# Mutations of a nanobody modelled against a plasmid stabilization protein

The target was a plasmid stabilization protein from Acidobacteriota, possibly a single domain of it. The site combined a helical region with neighbouring strands and loops, offering aromatic surface flanked by charged residues. The binder was a 112-residue nanobody, numbered sequentially along its chain. All structures and effects on binding described here came from computational prediction, not from experiment.

Target sequence: MRIRFLSLANREVDDAVQWYEAREEGLSREFLDELDRVVRLVRRYPFAGMQIEPDVRRFLFTRFPYSLIYGIDEETIVVIAVASQHREPTYWSDRI

Starting nanobody sequence: EVQLVESGGGLVQAGGSLRLSCVASGINVRDYPLAWYRQPPGNERDWVATIMRRVTDYADSVKGRFTVSRDNAKNTLYLQMNSLEPEDTATYYCWDYAHEIWGQGTLVTVSS

In silico complex, binder last:
Amino acid sequence: MRIRFLSLANREVDDAVQWYEAREEGLSREFLDELDRVVRLVRRYPFAGMQIEPDVRRFLFTRFPYSLIYGIDEETIVVIAVASQHREPTYWSDRI
Amino acid sequence: EVQLVESGGGLVQAGGSLRLSCVASGINVRDYPLAWYRQPPGNERDWVATIMRRVTDYADSVKGRFTVSRDNAKNTLYLQMNSLEPEDTATYYCWDYAHEIWGQGTLVTVSS
């Protein structure tokens, strides 16, 4: 399936990359590798994420305390958020 | 099966210190992001601290007073709590982000 990130989700990726790069060399690359693996899995298996709202699914990262929040719009996966899990669980709800 | 078991809670006077332990089974604490949360009486669970590899992050209310750490050989996560305040009174829980597993909790009561 096609994939599209909302601009706020892209900003969350950029923010996470900067945060991890400041803490440990190479850690931001590991974060991006995990994001890429999660995105590829969701593109192949769009319903693999847990349904958390009508038309919104969540897929957990394994090695980082983050989740991919996404919806499915026809043939496109829309990434709504790349969410740190200690934020309020529905902070992204006004993006849809 | 992943299990987390907290211990070390108790009654302590304000200004005191306490160390909580969270023993994990079914995972290696080294490999997964883990957290401490706390639930004050009559309130929702609040995030306290997260540890991932060598990276830690803390809620503003506990920065400088609490330290999260782990002992990989004992497969145990710790929360060192210093300069305790009555507002720190809560049941403290371990959380495994990857498996979405809570421990049973350990009660900390801070008296004035």

In the starting model, the binder's CDR1 and CDR3 lay along the target stretch from L60 to P65. CDR2 reached across to the target's W19, Y20, R23, E24, L27 and E30, while framework residue W47 rested against target H86.

## Y32→N and M52→F

This pair of mutations was predicted to impair binding relative to the starting design. Y32 in CDR1 had leaned on target T62, and M52 in CDR2 had nestled among target Y20, L27, F64 and P65. The variant could not be placed reliably. Losing one ring or forcing in another may have been responsible, but the two effects could not be separated.

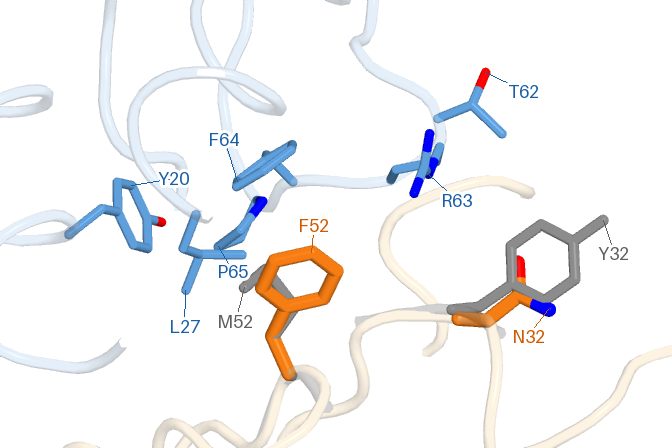
Y32→N and M52→F overlaid on the earlier pose near target Y20, L27, T62 and F64, with old side chains gray, new ones orange and target residues blue. Only one of the repeated predictions is pictured each time, with dashes for its possible hydrogen bonds; the discussion ignores those that don't recur across predictions.

## P33→E

The calculation disfavored P33→E. This CDR1 proline had fitted against target R63, F64 and P65, and with glutamate the binding position became uncertain. A charged, flexible side chain probably suited the largely nonpolar contact poorly, despite the nearby arginine.

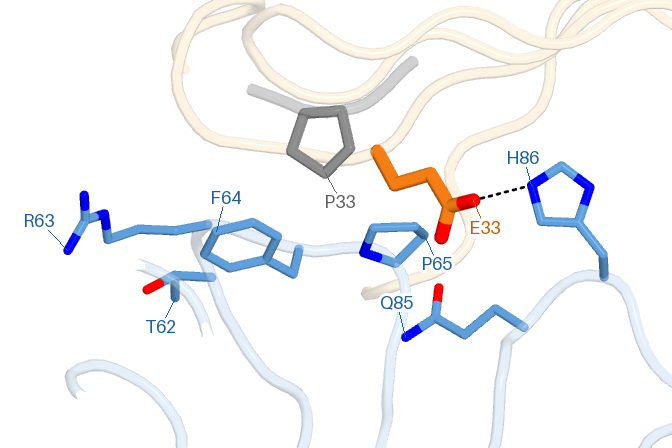
P33→E beside target R63, F64 and P65.

## R53→K

R53→K gave a predicted loss. The CDR2 arginine had formed salt bridges with target E24 and E30, whereas the lysine variant had no dependable placement. Positive charge alone seemed insufficient, perhaps because arginine's broad guanidinium group spans two carboxylates more readily.

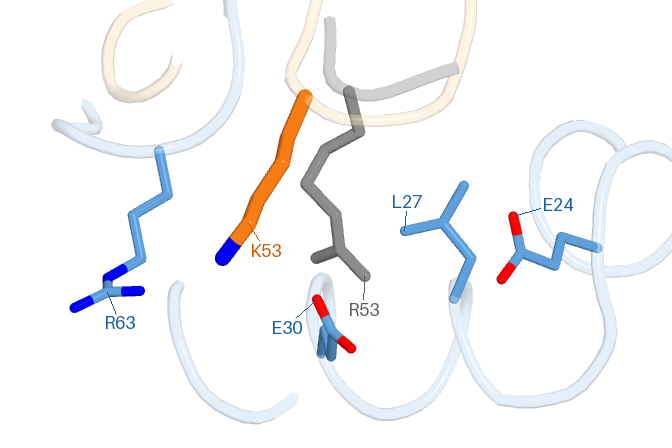
R53→K near target E24 and E30.

## P33→K

Lysine at position 33 was predicted to diminish binding, and the model did not settle on a complex. Since both charges had now fared poorly here, the likelier cause was the loss of proline's compact, rigid fit against target R63, F64 and P65.

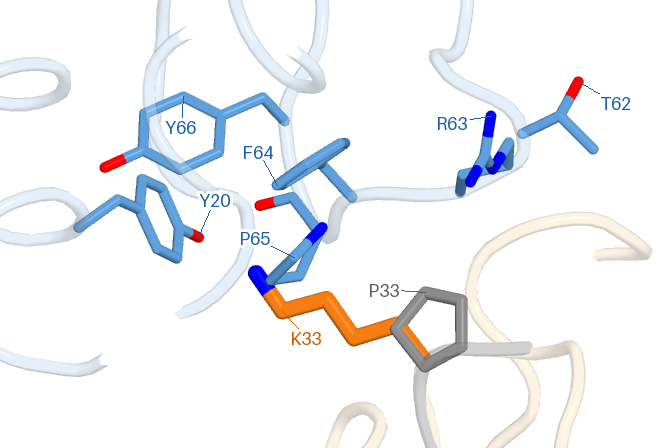
P33→K overlaid on the earlier pose near target R63, F64 and P65.

## Y97→R

Y97→R was disfavored by the calculation. The CDR3 tyrosine had lain against target P65 and Q85, and no trustworthy arrangement emerged with arginine. A long cation may have been hard to accommodate among these uncharged neighbours.

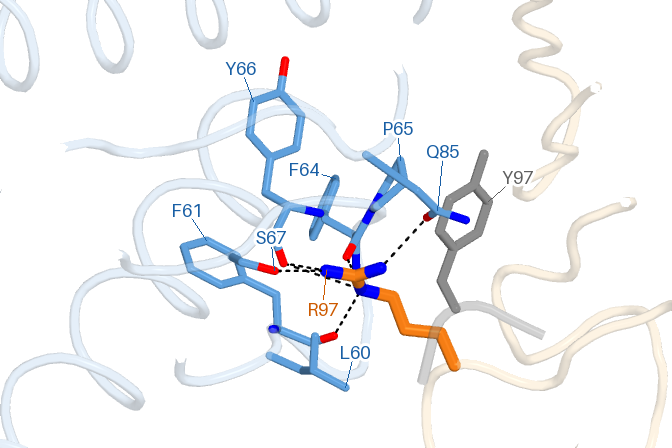
Y97→R near target P65, Y66 and Q85.

## D57→A

A predicted loss followed D57→A in CDR2. Aspartate had contacted target W19, and trimming it to a methyl group left the docking uncertain. Its size or polarity may have mattered, although that contact alone did not reveal which.

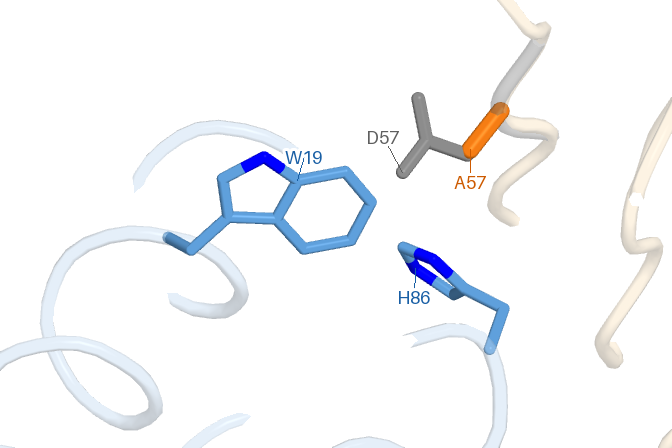
D57→A overlaid on the earlier pose near target W19 and H86.

## R53→T

R53→T was predicted to impair binding. Threonine had neither the reach nor the charge to replace arginine's salt bridges with target E24 and E30, which plausibly explained why the binder was no longer placed convincingly.

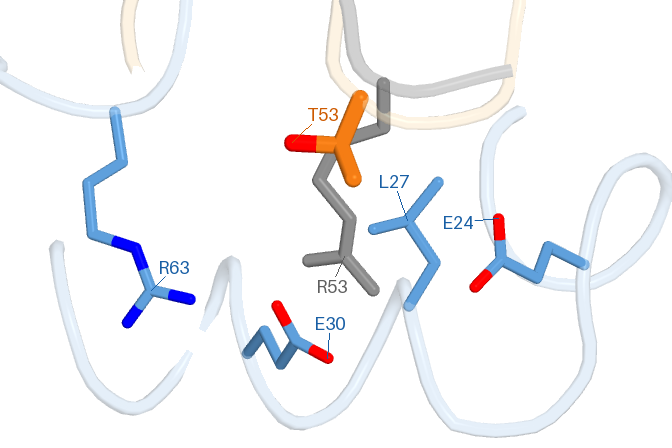
R53→T near target E24 and E30.

## M52→L

M52→L was predicted to improve binding and became the best design so far. Leucine kept methionine's contacts with target Y20 and F64 but gave up L27 and P65, and binder T50 also lost touch with P65. These reduced contacts did not explain the gain, though a less flexible hydrophobic side chain may have fitted the aromatic surface at lower cost.

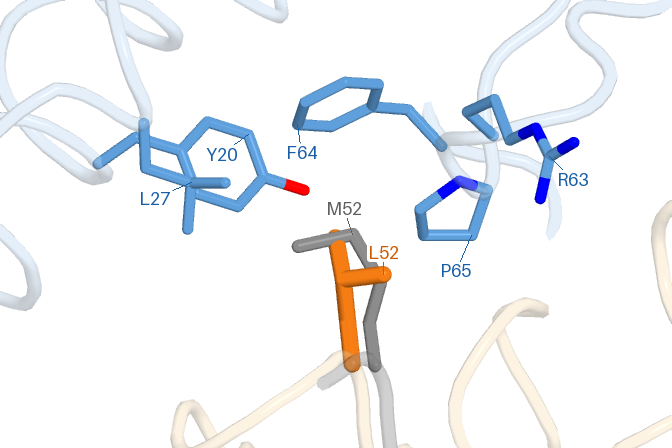
M52→L among target Y20, L27, F64 and P65.

## T56→S and Y97→Q

Added to the L52 design, these mutations produced a large predicted gain, and both were carried forward. Position 56 in CDR2 only grazed target W19 before and after. Where tyrosine had rested against target P65 and Q85, Q97 touched L60 and hydrogen-bonded to Q85 and the backbone of F61, F64 and Y66.

Elsewhere, binder W47 gained packing and a hydrogen bond with target Q85, T50 regained target P65, and E100 lost its salt bridge with target R58. Glutamine's amide both donates and accepts hydrogen bonds, making it a plausible source of the gain, but neither mutation was tested alone.

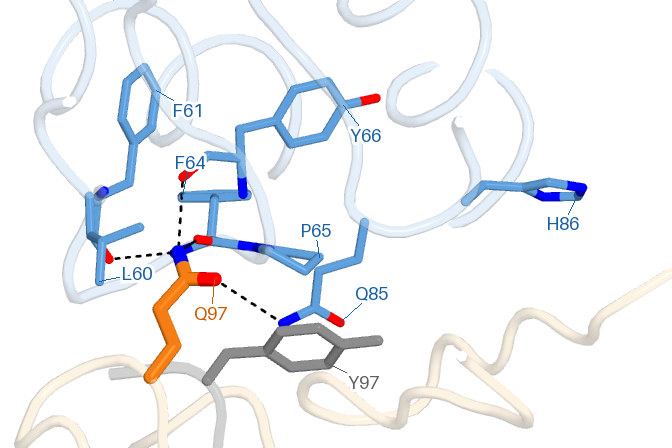
Y97→Q among target L60, F61, F64, Y66 and Q85.

## R53→A

Against the best design so far, now carrying L52, S56 and Q97, R53→A was predicted to diminish binding sharply. Alanine could not pair with target E24 or E30, and the complex became poorly defined. The new CDR3 hydrogen bonds apparently could not compensate.

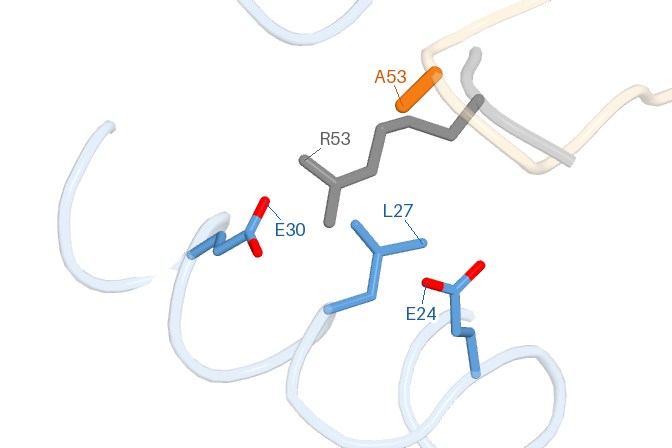
R53→A near target E24, L27 and E30.

## L52→R

The calculation strongly disfavored L52→R. Leucine had sat against target F64, while the arginine variant found no convincing position. Placing a long, charged side chain in this hydrophobic patch was probably costly.

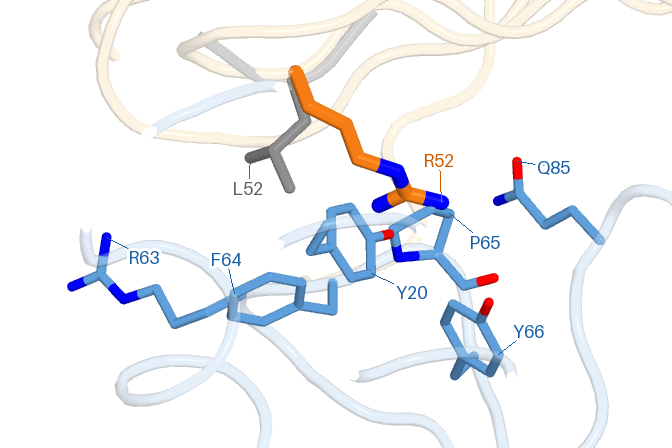
L52→R overlaid on the earlier pose near target Y20, F64 and P65.

## D57→Y

D57→Y brought a large predicted loss. By this stage, aspartate both touched target W19 and hydrogen-bonded to H86, and tyrosine left the docking unresolved. Together with the alanine result, this suggested a preference for a short polar side chain.

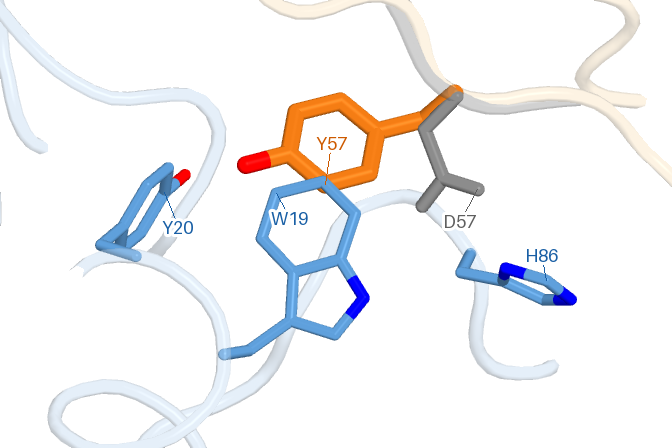
D57→Y overlaid on the earlier pose near target W19, Y20 and H86.

## N28→I

N28→I was predicted to boost binding and was kept in the best design so far. Neither asparagine nor isoleucine at this CDR1 position touched the target consistently, so contacts offered no explanation. An indirect effect on loop shape was possible.

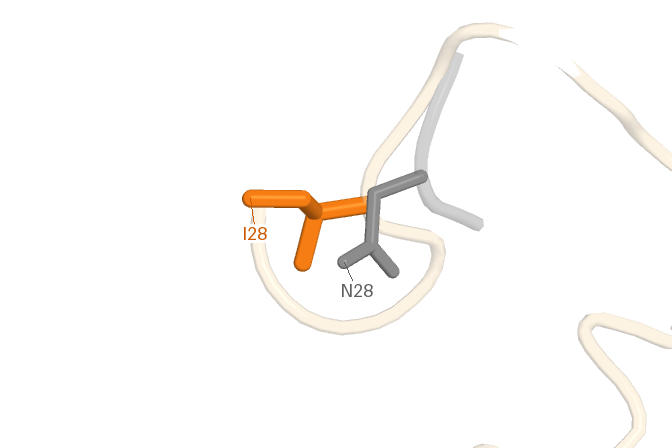
N28→I, with no target residue close enough to be drawn.

## R53→N

On the design that now included I28, R53→N was predicted to impair binding severely. Arginine had bridged target E24 and E30 despite lying near the like-charged target R63. Neutral asparagine would remove that repulsion but also both salt bridges, and no reliable complex emerged, suggesting that the bridges mattered more.

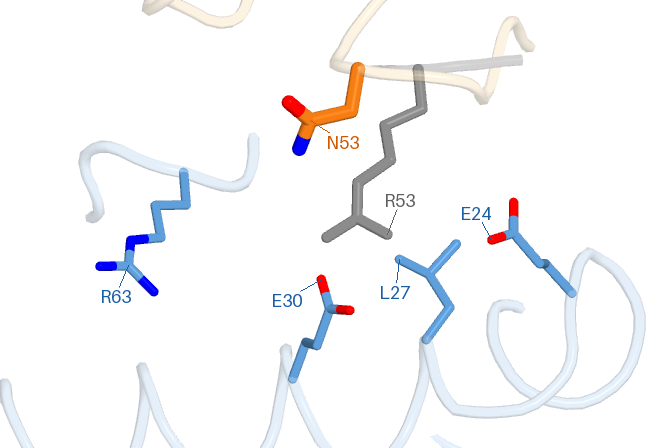
R53→N near target E24, E30 and R63.

## P33→T and Q97→G

This combination was strongly disfavored, and the binder's placement became uncertain. Threonine replaced the proline against target R63, F64 and P65, while glycine removed the amide that had bonded to the target backbone and Q85. Either change could have accounted for the loss.

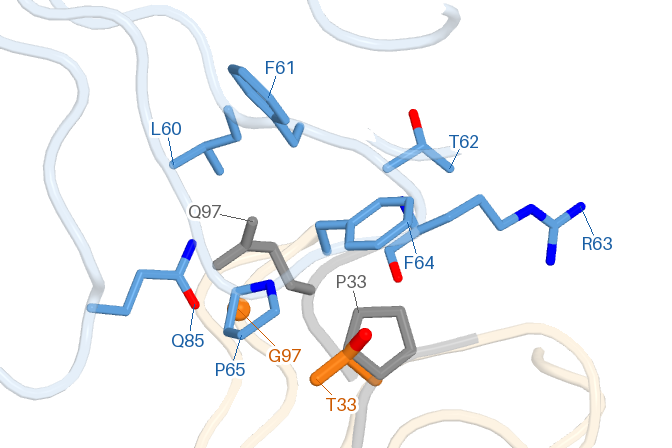
P33→T and Q97→G near target F61, R63, F64, P65 and Q85.

## P33→W and A35→M

A large predicted loss accompanied these CDR1 mutations. P33 had fitted against target R63, F64 and P65, whereas A35 had only brushed Q85. With both enlarged, the model gave no dependable complex. Crowding was plausible, but could not be assigned to either residue.

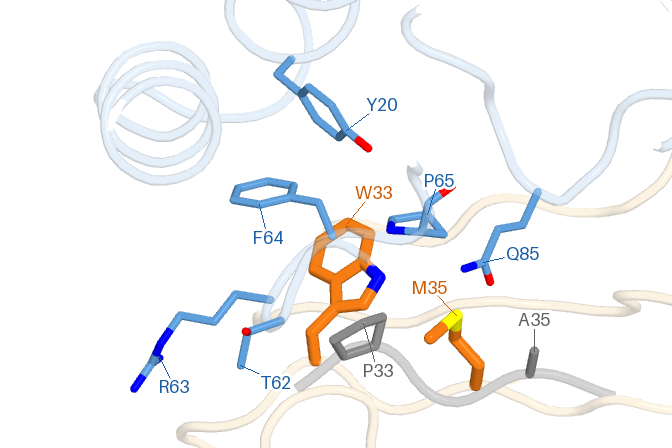
P33→W and A35→M near target R63, F64, P65 and Q85.

## The resulting design

The best design overall carried N28→I, M52→L, T56→S and Y97→Q. It had a confidently modelled interface and was predicted to bind far better than the starting nanobody.

Final nanobody sequence: EVQLVESGGGLVQAGGSLRLSCVASGIIVRDYPLAWYRQPPGNERDWVATILRRVSDYADSVKGRFTVSRDNAKNTLYLQMNSLEPEDTATYYCWDQAHEIWGQGTLVTVSS

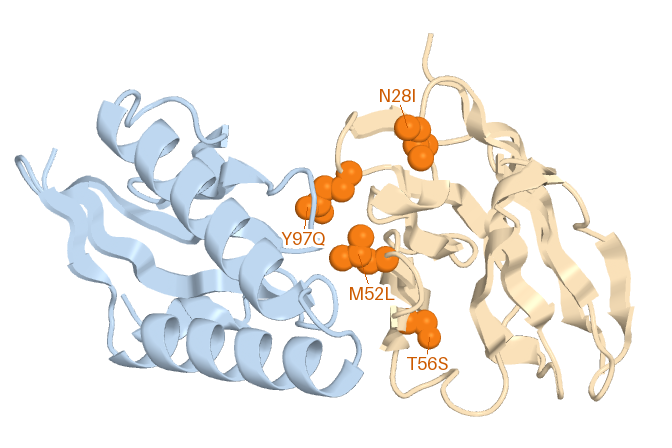
The final complex, with the target pale blue, the binder pale orange and the side chains that differ from the start as orange spheres.

## What the predictions favor at this site

The predictions favored a compact proline at binder position 33 against target R63, F64 and P65, and a medium-sized aliphatic residue, leucine, at 52 against target F64. Position 53 called for arginine to bridge target E24 and E30, and 57 for aspartate beside target W19 and H86. Glutamine at 97, introduced with S56, supplied hydrogen bonds to the target loop's backbone and Q85. Isoleucine at 28 was favored without steady contact.

Binder W47 and T50 also engaged target Q85, V55 covered target W19, R23 and L27, and A98 and E100 met target T62 and L60, although these positions were never varied. The calculations argued against charge at 33 or 52, arginine at 97, alanine or a bulky ring at 57, and every tested replacement of R53, even lysine.